The target is a DUF1876 family protein from Nocardioidaceae.

Target sequence: MSVTSVNSRHARLDVQLDGIRISRSPSDAARRDTEPVELVAWDDVTGASVERTAKGRAVVRIGVRGVQAPADHRDDRYAVKAGSDQTDDADVVAALVNDEVATRNRWRDLAGRDPSSADDVPAGI

Starting binder sequence: EVDLELILEFVNRRLDYAIRRRSFLLFAEALEDFLKRIKKNKDKVKNSELRDIYYKYGKKLEKALEKGVESEKARKKIKKEFKKFLEEVKEAQ

Here is the predicted structure of the unmutated complex.
Amino acid sequence: MSVTSVNSRHARLDVQLDGIRISRSPSDAARRDTEPVELVAWDDVTGASVERTAKGRAVVRIGVRGVQAPADHRDDRYAVKAGSDQTDDADVVAALVNDEVATRNRWRDLAGRDPSSADDVPAGI
Amino acid sequence: EVDLELILEFVNRRLDYAIRRRSFLLFAEALEDFLKRIKKNKDKVKNSELRDIYYKYGKKLEKALEKGVESEKARKKIKKEFKKFLEEVKEAQ
């Protein structure tokens, strides 16, 4: 099975083509002062990290441009705790996010430097 | 376990952009980044067929890219190896 998401009872994080979607129960969203569903566009994502709770659960935290992450993941509107059976999945999701951010940064630099013309490139897939 | 379908969608979007800009440099960079991501995770891919495809076709594509992307001969080799690699990856999905 392919891994692009982590979830707990109250929150879910999905890696999607256009960004990272974070969904929360209404009570969890209110506690964190955020919308119940938020899409963080890839241009705003700076990376991801995984931390462990005292009980050994994994928490995926998304870095967002211009936003200082709170010290406590419980106050972080961009943190999602993974289910107890998803500790390895959390690592996979964070790695996927970090790889895509790194690739997008390099790509942006290259595309901005050298607008080419008339090369013979293959048709798409 | 690595999600190759999503990674291929990212690659396709970047390839479409390179095609619209008619830039082989951007095309080659998209391929290099893709291969680096597969290589980094080859031991974490549960599908053994995909791992074998990387060894058989992905390494050949990687070597073609390392020789450079400027000459017409190099570009033909890269395009040929890319088509083989991509067809095998799609069949493994």

All structures and effects described here come from computation, and none from experiment.

We begin with F10H, which is predicted to bind more weakly than the starting binder. Phe10, in the binder's first helix, rests against the target's Leu17, Trp42 and Glu100. With histidine there, the binder cannot be placed reliably, perhaps because a smaller, polar ring suits the leucine and tryptophan less well.

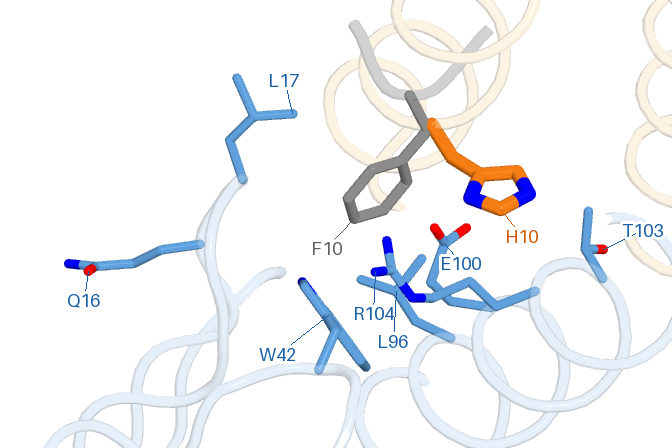
F10H near the target's Leu17, Trp42 and Glu100, with the old side chain gray, the new one orange and target residues blue. Here and below, any dashes link polar atoms that lie close in one sampled model; the text follows the consensus of the predictions, so the two can differ.

Round two, R37K+S48K, has lower predicted affinity. Arg37, in the binder's second helix, lies against the target's Asp99 and forms a salt bridge with Glu100, while Ser48 makes no lasting contact. Lysine keeps the charge but offers fewer hydrogen-bonding options. That could matter, but the variant's position is uncertain and the two substitutions cannot be separated.

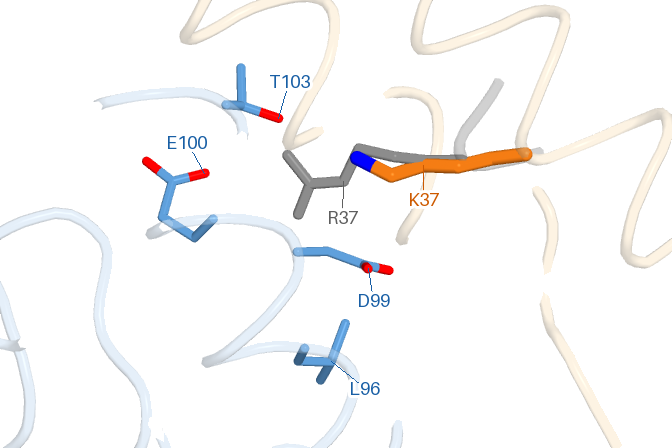
R37K beside the target's Asp99 and Glu100.

With D33H+K46P, predicted affinity is lower, and no dependable binding mode emerges. The binder's Asp33 touches the target's Thr103 and pairs with Arg106, whereas Lys46 lies in a loop off the interface. Histidine removes a negative charge and proline restricts the backbone, so either could be responsible.

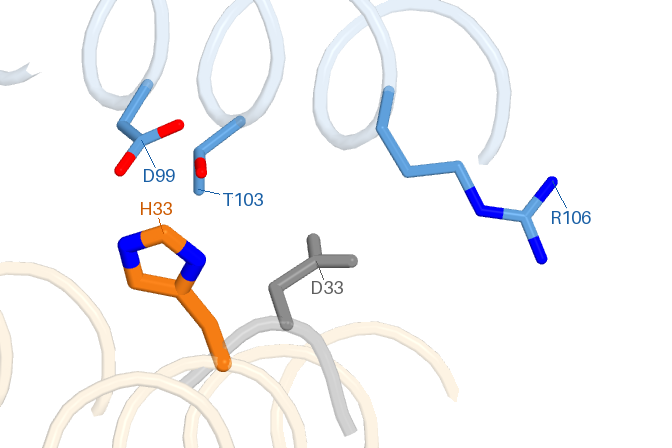
D33H with the target's Asp99, Thr103 and Arg106.

Next comes E1D+V2A, predicted to bind more weakly. At the binder's tip, Glu1 touches the target's Met1, and Val2 has no regular partner. The shortened side chains leave the complex poorly defined, which these sparse contacts do not explain.

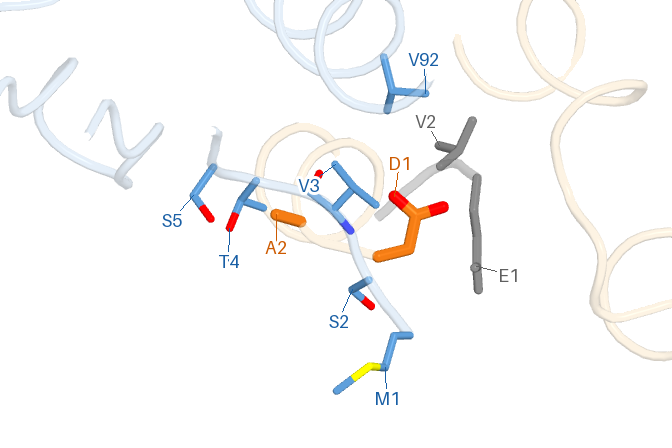
E1D+V2A near the target's Met1, Ser2, Val3 and Thr4.

For R14E+F27H, the prediction is weaker binding, with no clear placement. The binder's Arg14 bridges to the target's Glu100 and lies against Thr103 and Trp107, while Phe27 covers Val121 and Pro122. Glutamate would put like charges together, and histidine would make a hydrophobic contact more polar. Both are plausible costs.

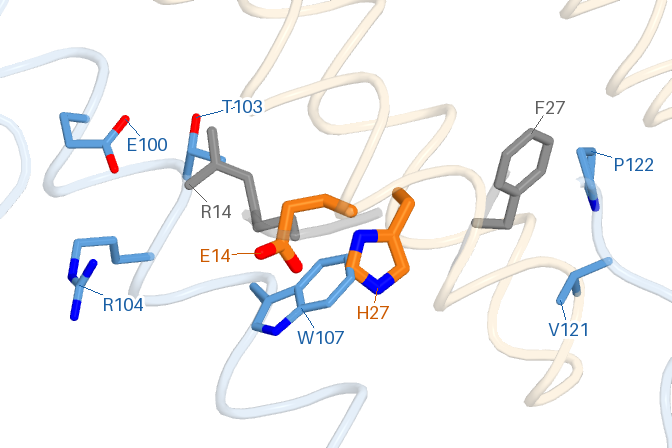
R14E+F27H among the target's Glu100, Trp107, Val121 and Pro122.

Round six, D3M+E9Q, is predicted to bind much more tightly. Like the aspartate before it, the binder's Met3 touches the target's Ser2 and Thr4, but it also reaches Leu96. Gln9 only grazes the target's Leu17, as glutamate did. Elsewhere, the binder's Leu6 gains the target's Gln16, and its Arg22 and Phe24 let go of Asp119. The new hydrophobic contact may help, as may shedding two negative charges near an acidic target. This variant becomes the parent sequence.

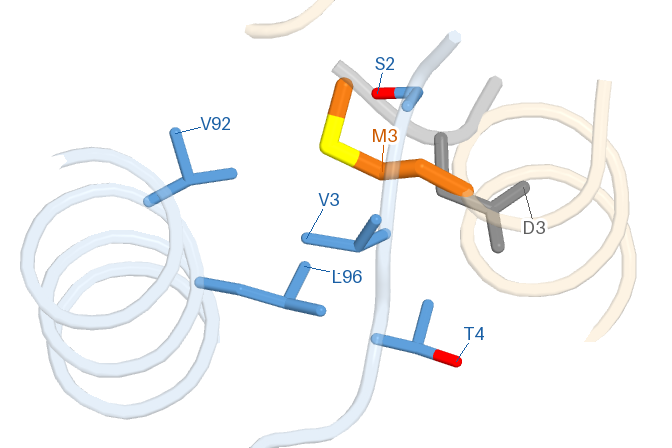
D3M with the target's Ser2, Thr4 and Leu96.

Now D33H appears alone, and predicted affinity is far lower. In the parent sequence, Asp33 sits against the target's Thr103 and hydrogen-bonds to it. The histidine variant has no reliable placement, suggesting that a small acid suits this spot near the target's Arg106 better than a bulkier ring.

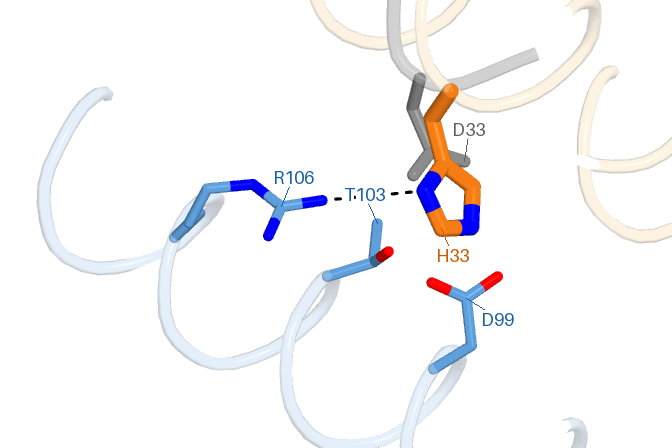
D33H near the target's Thr103 and Arg106.

The combination E1D+R20E+E29D is predicted to bind more tightly. The binder's shorter Asp29 keeps the salt bridge to the target's Arg106 and the contact with Leu110, and now hydrogen-bonds to Trp107 where glutamate simply rested against it. Binder residues 1 and 3 lose the target's Ser2, and residue 20 has no steady partner before or after. The new hydrogen bond is an attractive explanation, though it is not tested alone. All three substitutions enter the parent sequence.

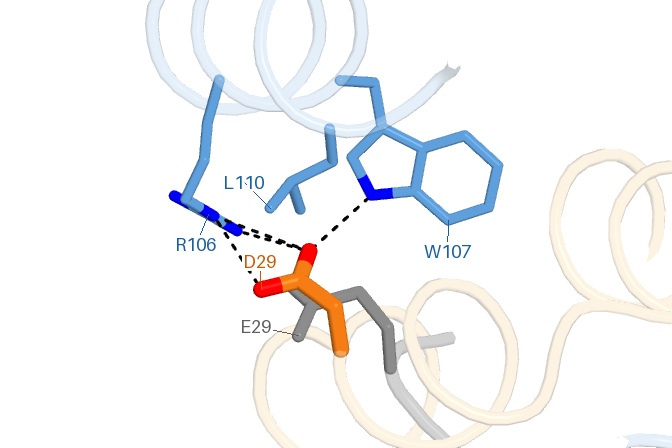
E29D with the target's Arg106, Trp107 and Leu110.

In round nine, L6M+F82N gives much lower predicted affinity, and the binder's position becomes uncertain. Its Leu6 had nestled against the target's Thr4, Val15 and Gln16, and Phe82, in its fourth helix, against Pro122 and Ile125. Methionine changes the shape of one contact, and asparagine strips the hydrophobic ring from the other. Either might do the damage.

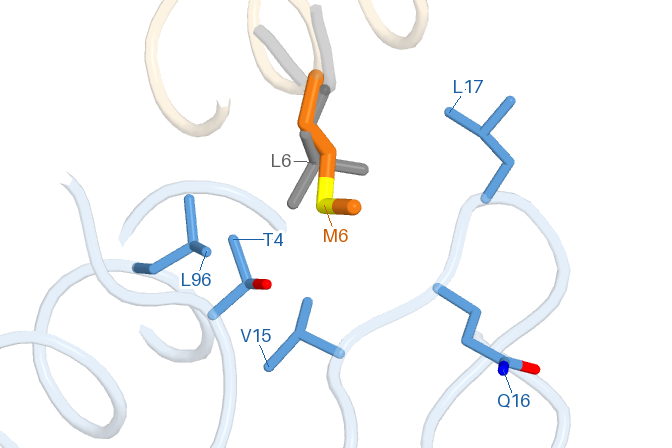
L6M beside the target's Thr4, Val15 and Gln16.

Predicted affinity is higher with V11T. Val11, in the binder's first helix, has no persistent contact, and the similarly sized but more polar threonine just brushes the target's Ile125. So faint a touch hardly explains the gain. Thr11 joins the parent sequence.

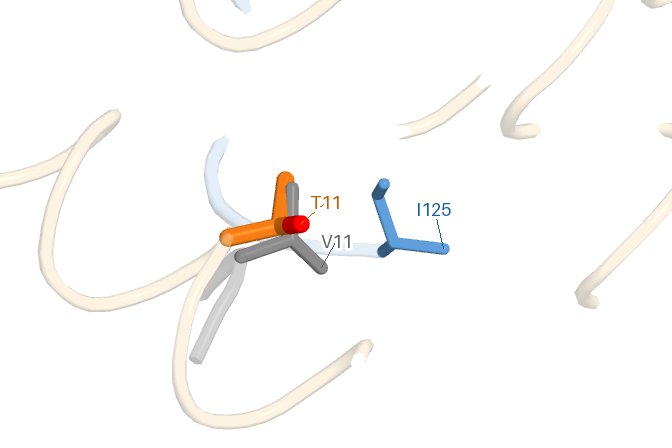
V11T and the target's Ile125.

We turn to R13E+I19T, predicted to bind far more weakly. The binder's Arg13 pairs with the target's Asp18 and hydrogen-bonds to the backbone of Leu17. Glutamate loses both interactions and, although it pairs with the target's Arg104, sits close to the like-charged Glu100. Thr19 gives up a marginal contact with the target's Val121. The binder shifts, and its Met3 leaves the target's Thr4 and Leu96. Charge reversal is the likelier cause, though it is not isolated.

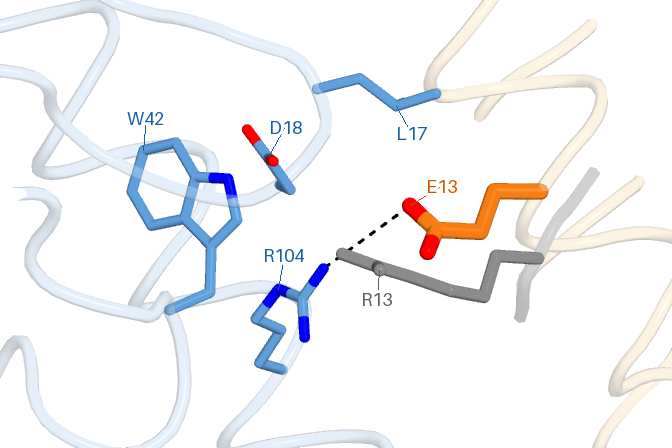
R13E with the target's Leu17, Asp18 and Arg104.

The variant L31I+K83D is predicted to bind more tightly. Neither position, in the binder's second and fourth helices, steadily touches the target before or after. Yet the binder shifts: Met3 gains the target's Val92, Ile7 gains Leu96, and Leu6 trades Thr4 for Leu17. The binder's Arg13 loses its backbone bond to the target's Leu17 but escapes the like-charged Arg104. The benefit seems indirect, perhaps a better seating of the first helix. We carry both substitutions into the parent sequence.

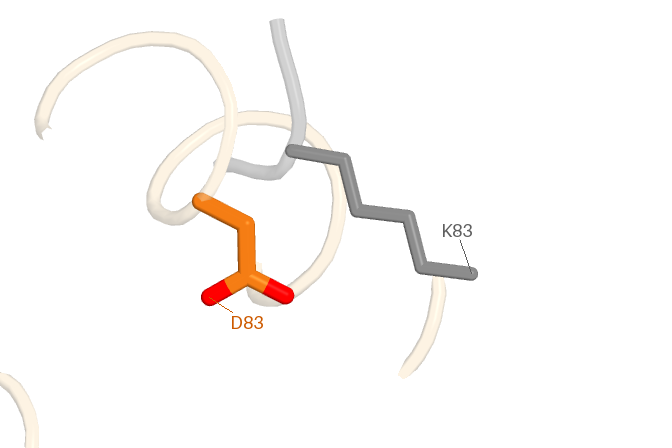
K83D, with no target residue close enough to be drawn.

With Q9K+D33H+E72K, predicted affinity is much lower. The binder's His33 hydrogen-bonds to the target's Asp99 and Thr103, but the salt bridge to Arg106 is gone. Lys9 has less contact with the target's Leu17 than glutamine did, and residue 72 stays off the interface. As the binder shifts, its Arg37 swaps the target's Glu100 for Asp99, and Ile7 leaves Leu96. The result fits the cost of D33H alone, although the lysines may contribute.

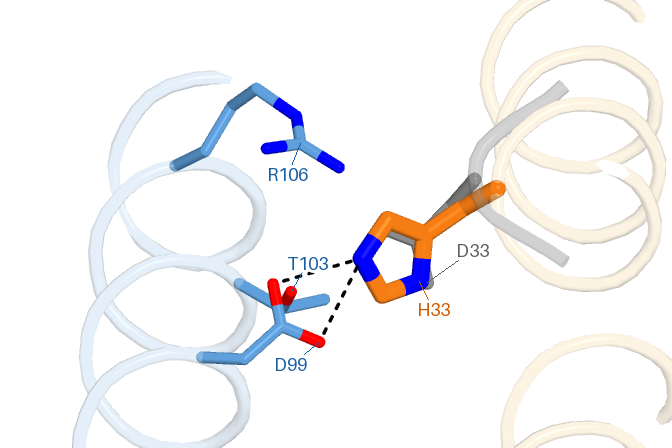
D33H among the target's Asp99, Thr103 and Arg106.

Round fourteen, R21K+K40H, leaves predicted affinity essentially unchanged. Two salt bridges disappear, from the binder's Arg21 to the target's Asp119 and from its Lys40 to Asp99. Lys21 merely skims the target's Ser116, His40 finds no partner, and Met3 loses Val92. These bridges apparently add little, and the parent sequence stays.

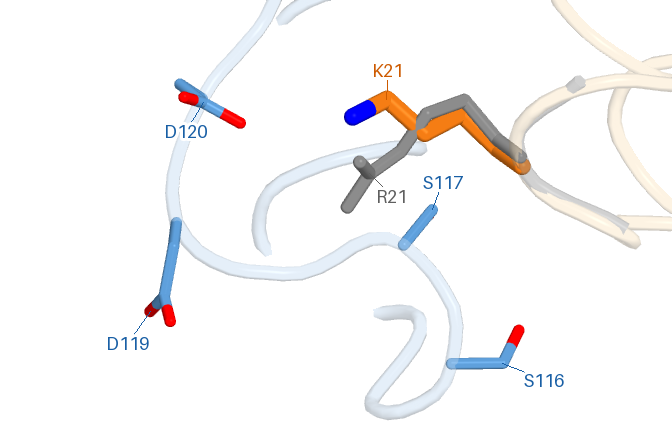
R21K near the target's Ser116 and Asp119.

For F10L+R13E+R37Q, the prediction is far weaker binding, without a trustworthy placement. Leucine removes the ring that meets the target's Leu17 and Trp42, glutamate reverses the charge facing Asp18, and glutamine cannot form the salt bridge to Glu100. Three well-connected binder residues change together, so we cannot apportion the loss.

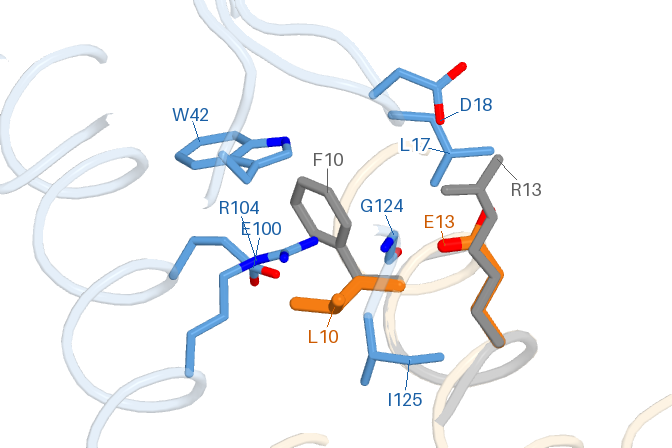
F10L+R13E with the target's Leu17, Asp18, Trp42 and Glu100.

Then I7T+K40E is predicted to bind more weakly. The binder's Thr7 loses the contact isoleucine made with the target's Leu96, and Glu40 loses the bridge to Asp99. Since losing that bridge was tolerated earlier, suspicion falls on the missing hydrophobic contact or on the new negative charge.

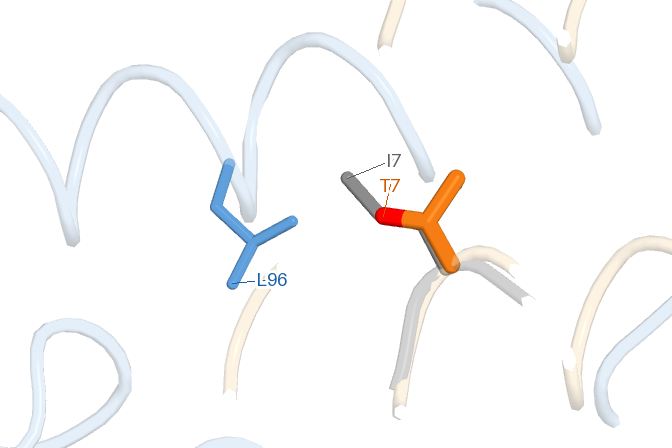
I7T beside the target's Leu96.

Predicted affinity is far lower for V2P+R37I. The binder's Arg37 had paired with the target's Glu100 and hydrogen-bonded to Thr103 and the backbone of Asp99. Isoleucine makes none of these contacts. Pro2 rests on the target's Ser2, which valine only brushed, while Met3 loses Thr4. Dismantling the polar network probably matters most, but proline may also disturb the first helix.

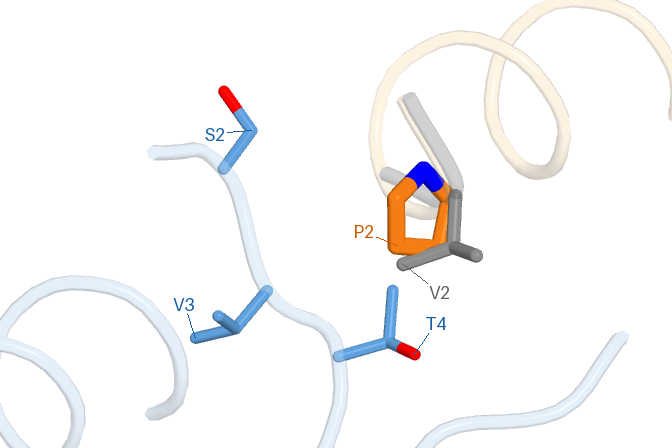
V2P with the target's Ser2, Val3 and Thr4.

Round eighteen, I7R+R21K, is predicted to bind much more weakly. The binder's Arg7 exchanges hydrophobic contact with the target's Leu96 for a salt bridge to Asp99. Lys21 loses the bridge to the target's Asp119, and Met3 comes away from Thr4 and Val92. Because R21K was tolerated in another pairing, position 7 is the likelier cause, and a new salt bridge seems a poor replacement for its hydrophobic contact.

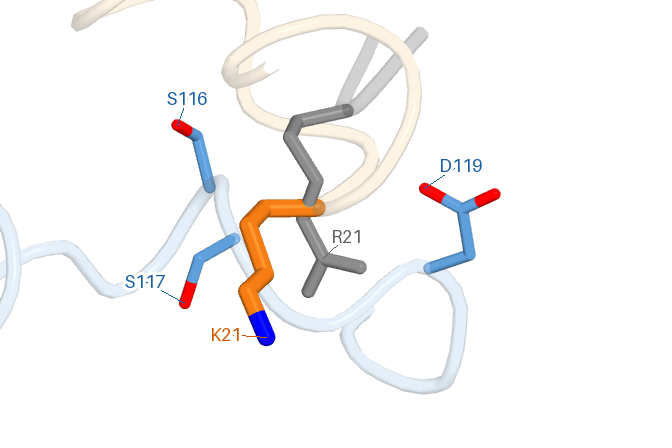
R21K with the target's Ser116, Ser117 and Asp119.

The best design overall is the parent sequence from round twelve, carrying E1D+D3M+E9Q+V11T+R20E+E29D+L31I+K83D. Its interface is modelled with confidence, and it is predicted to bind far more tightly than the starting binder.

Final binder sequence: DVMLELILQFTNRRLDYAIERRSFLLFADAIEDFLKRIKKNKDKVKNSELRDIYYKYGKKLEKALEKGVESEKARKKIKKEFDKFLEEVKEAQ

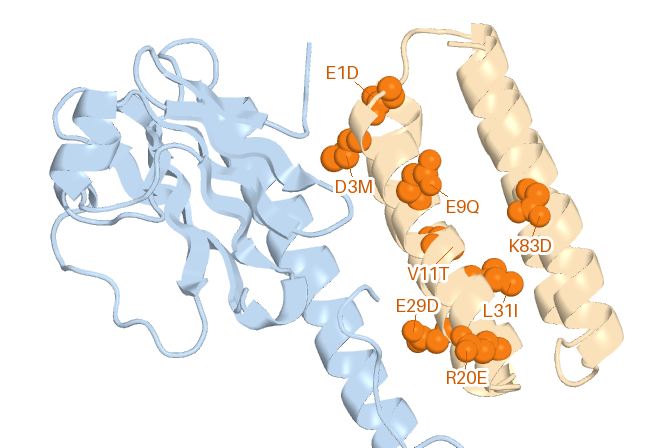
The final complex, with the target pale blue, the binder pale orange and side chains that differ from the start as orange spheres.

So what does this target want? On the binder's first helix, the predictions favor a hydrophobic face: Met3 and Ile7 against the target's Leu96, Leu6 against Val15 and Leu17, and an aromatic Phe10 against Leu17 and Trp42. They favor arginines at binder positions 13, 14 and 37, facing the target's Asp18 and Glu100. On the second helix, they favor short acids at 29 and 33, which share the target's Arg106 and hydrogen-bond to Trp107 and Thr103, respectively. The salt bridges from binder positions 21 and 40 look dispensable.

The predictions argue most directly against histidine at binder positions 10 and 33, each tested alone. With less certainty, since the substitutions come in combinations, they discourage polar or charged residues at 7 and replacing any of the three central arginines.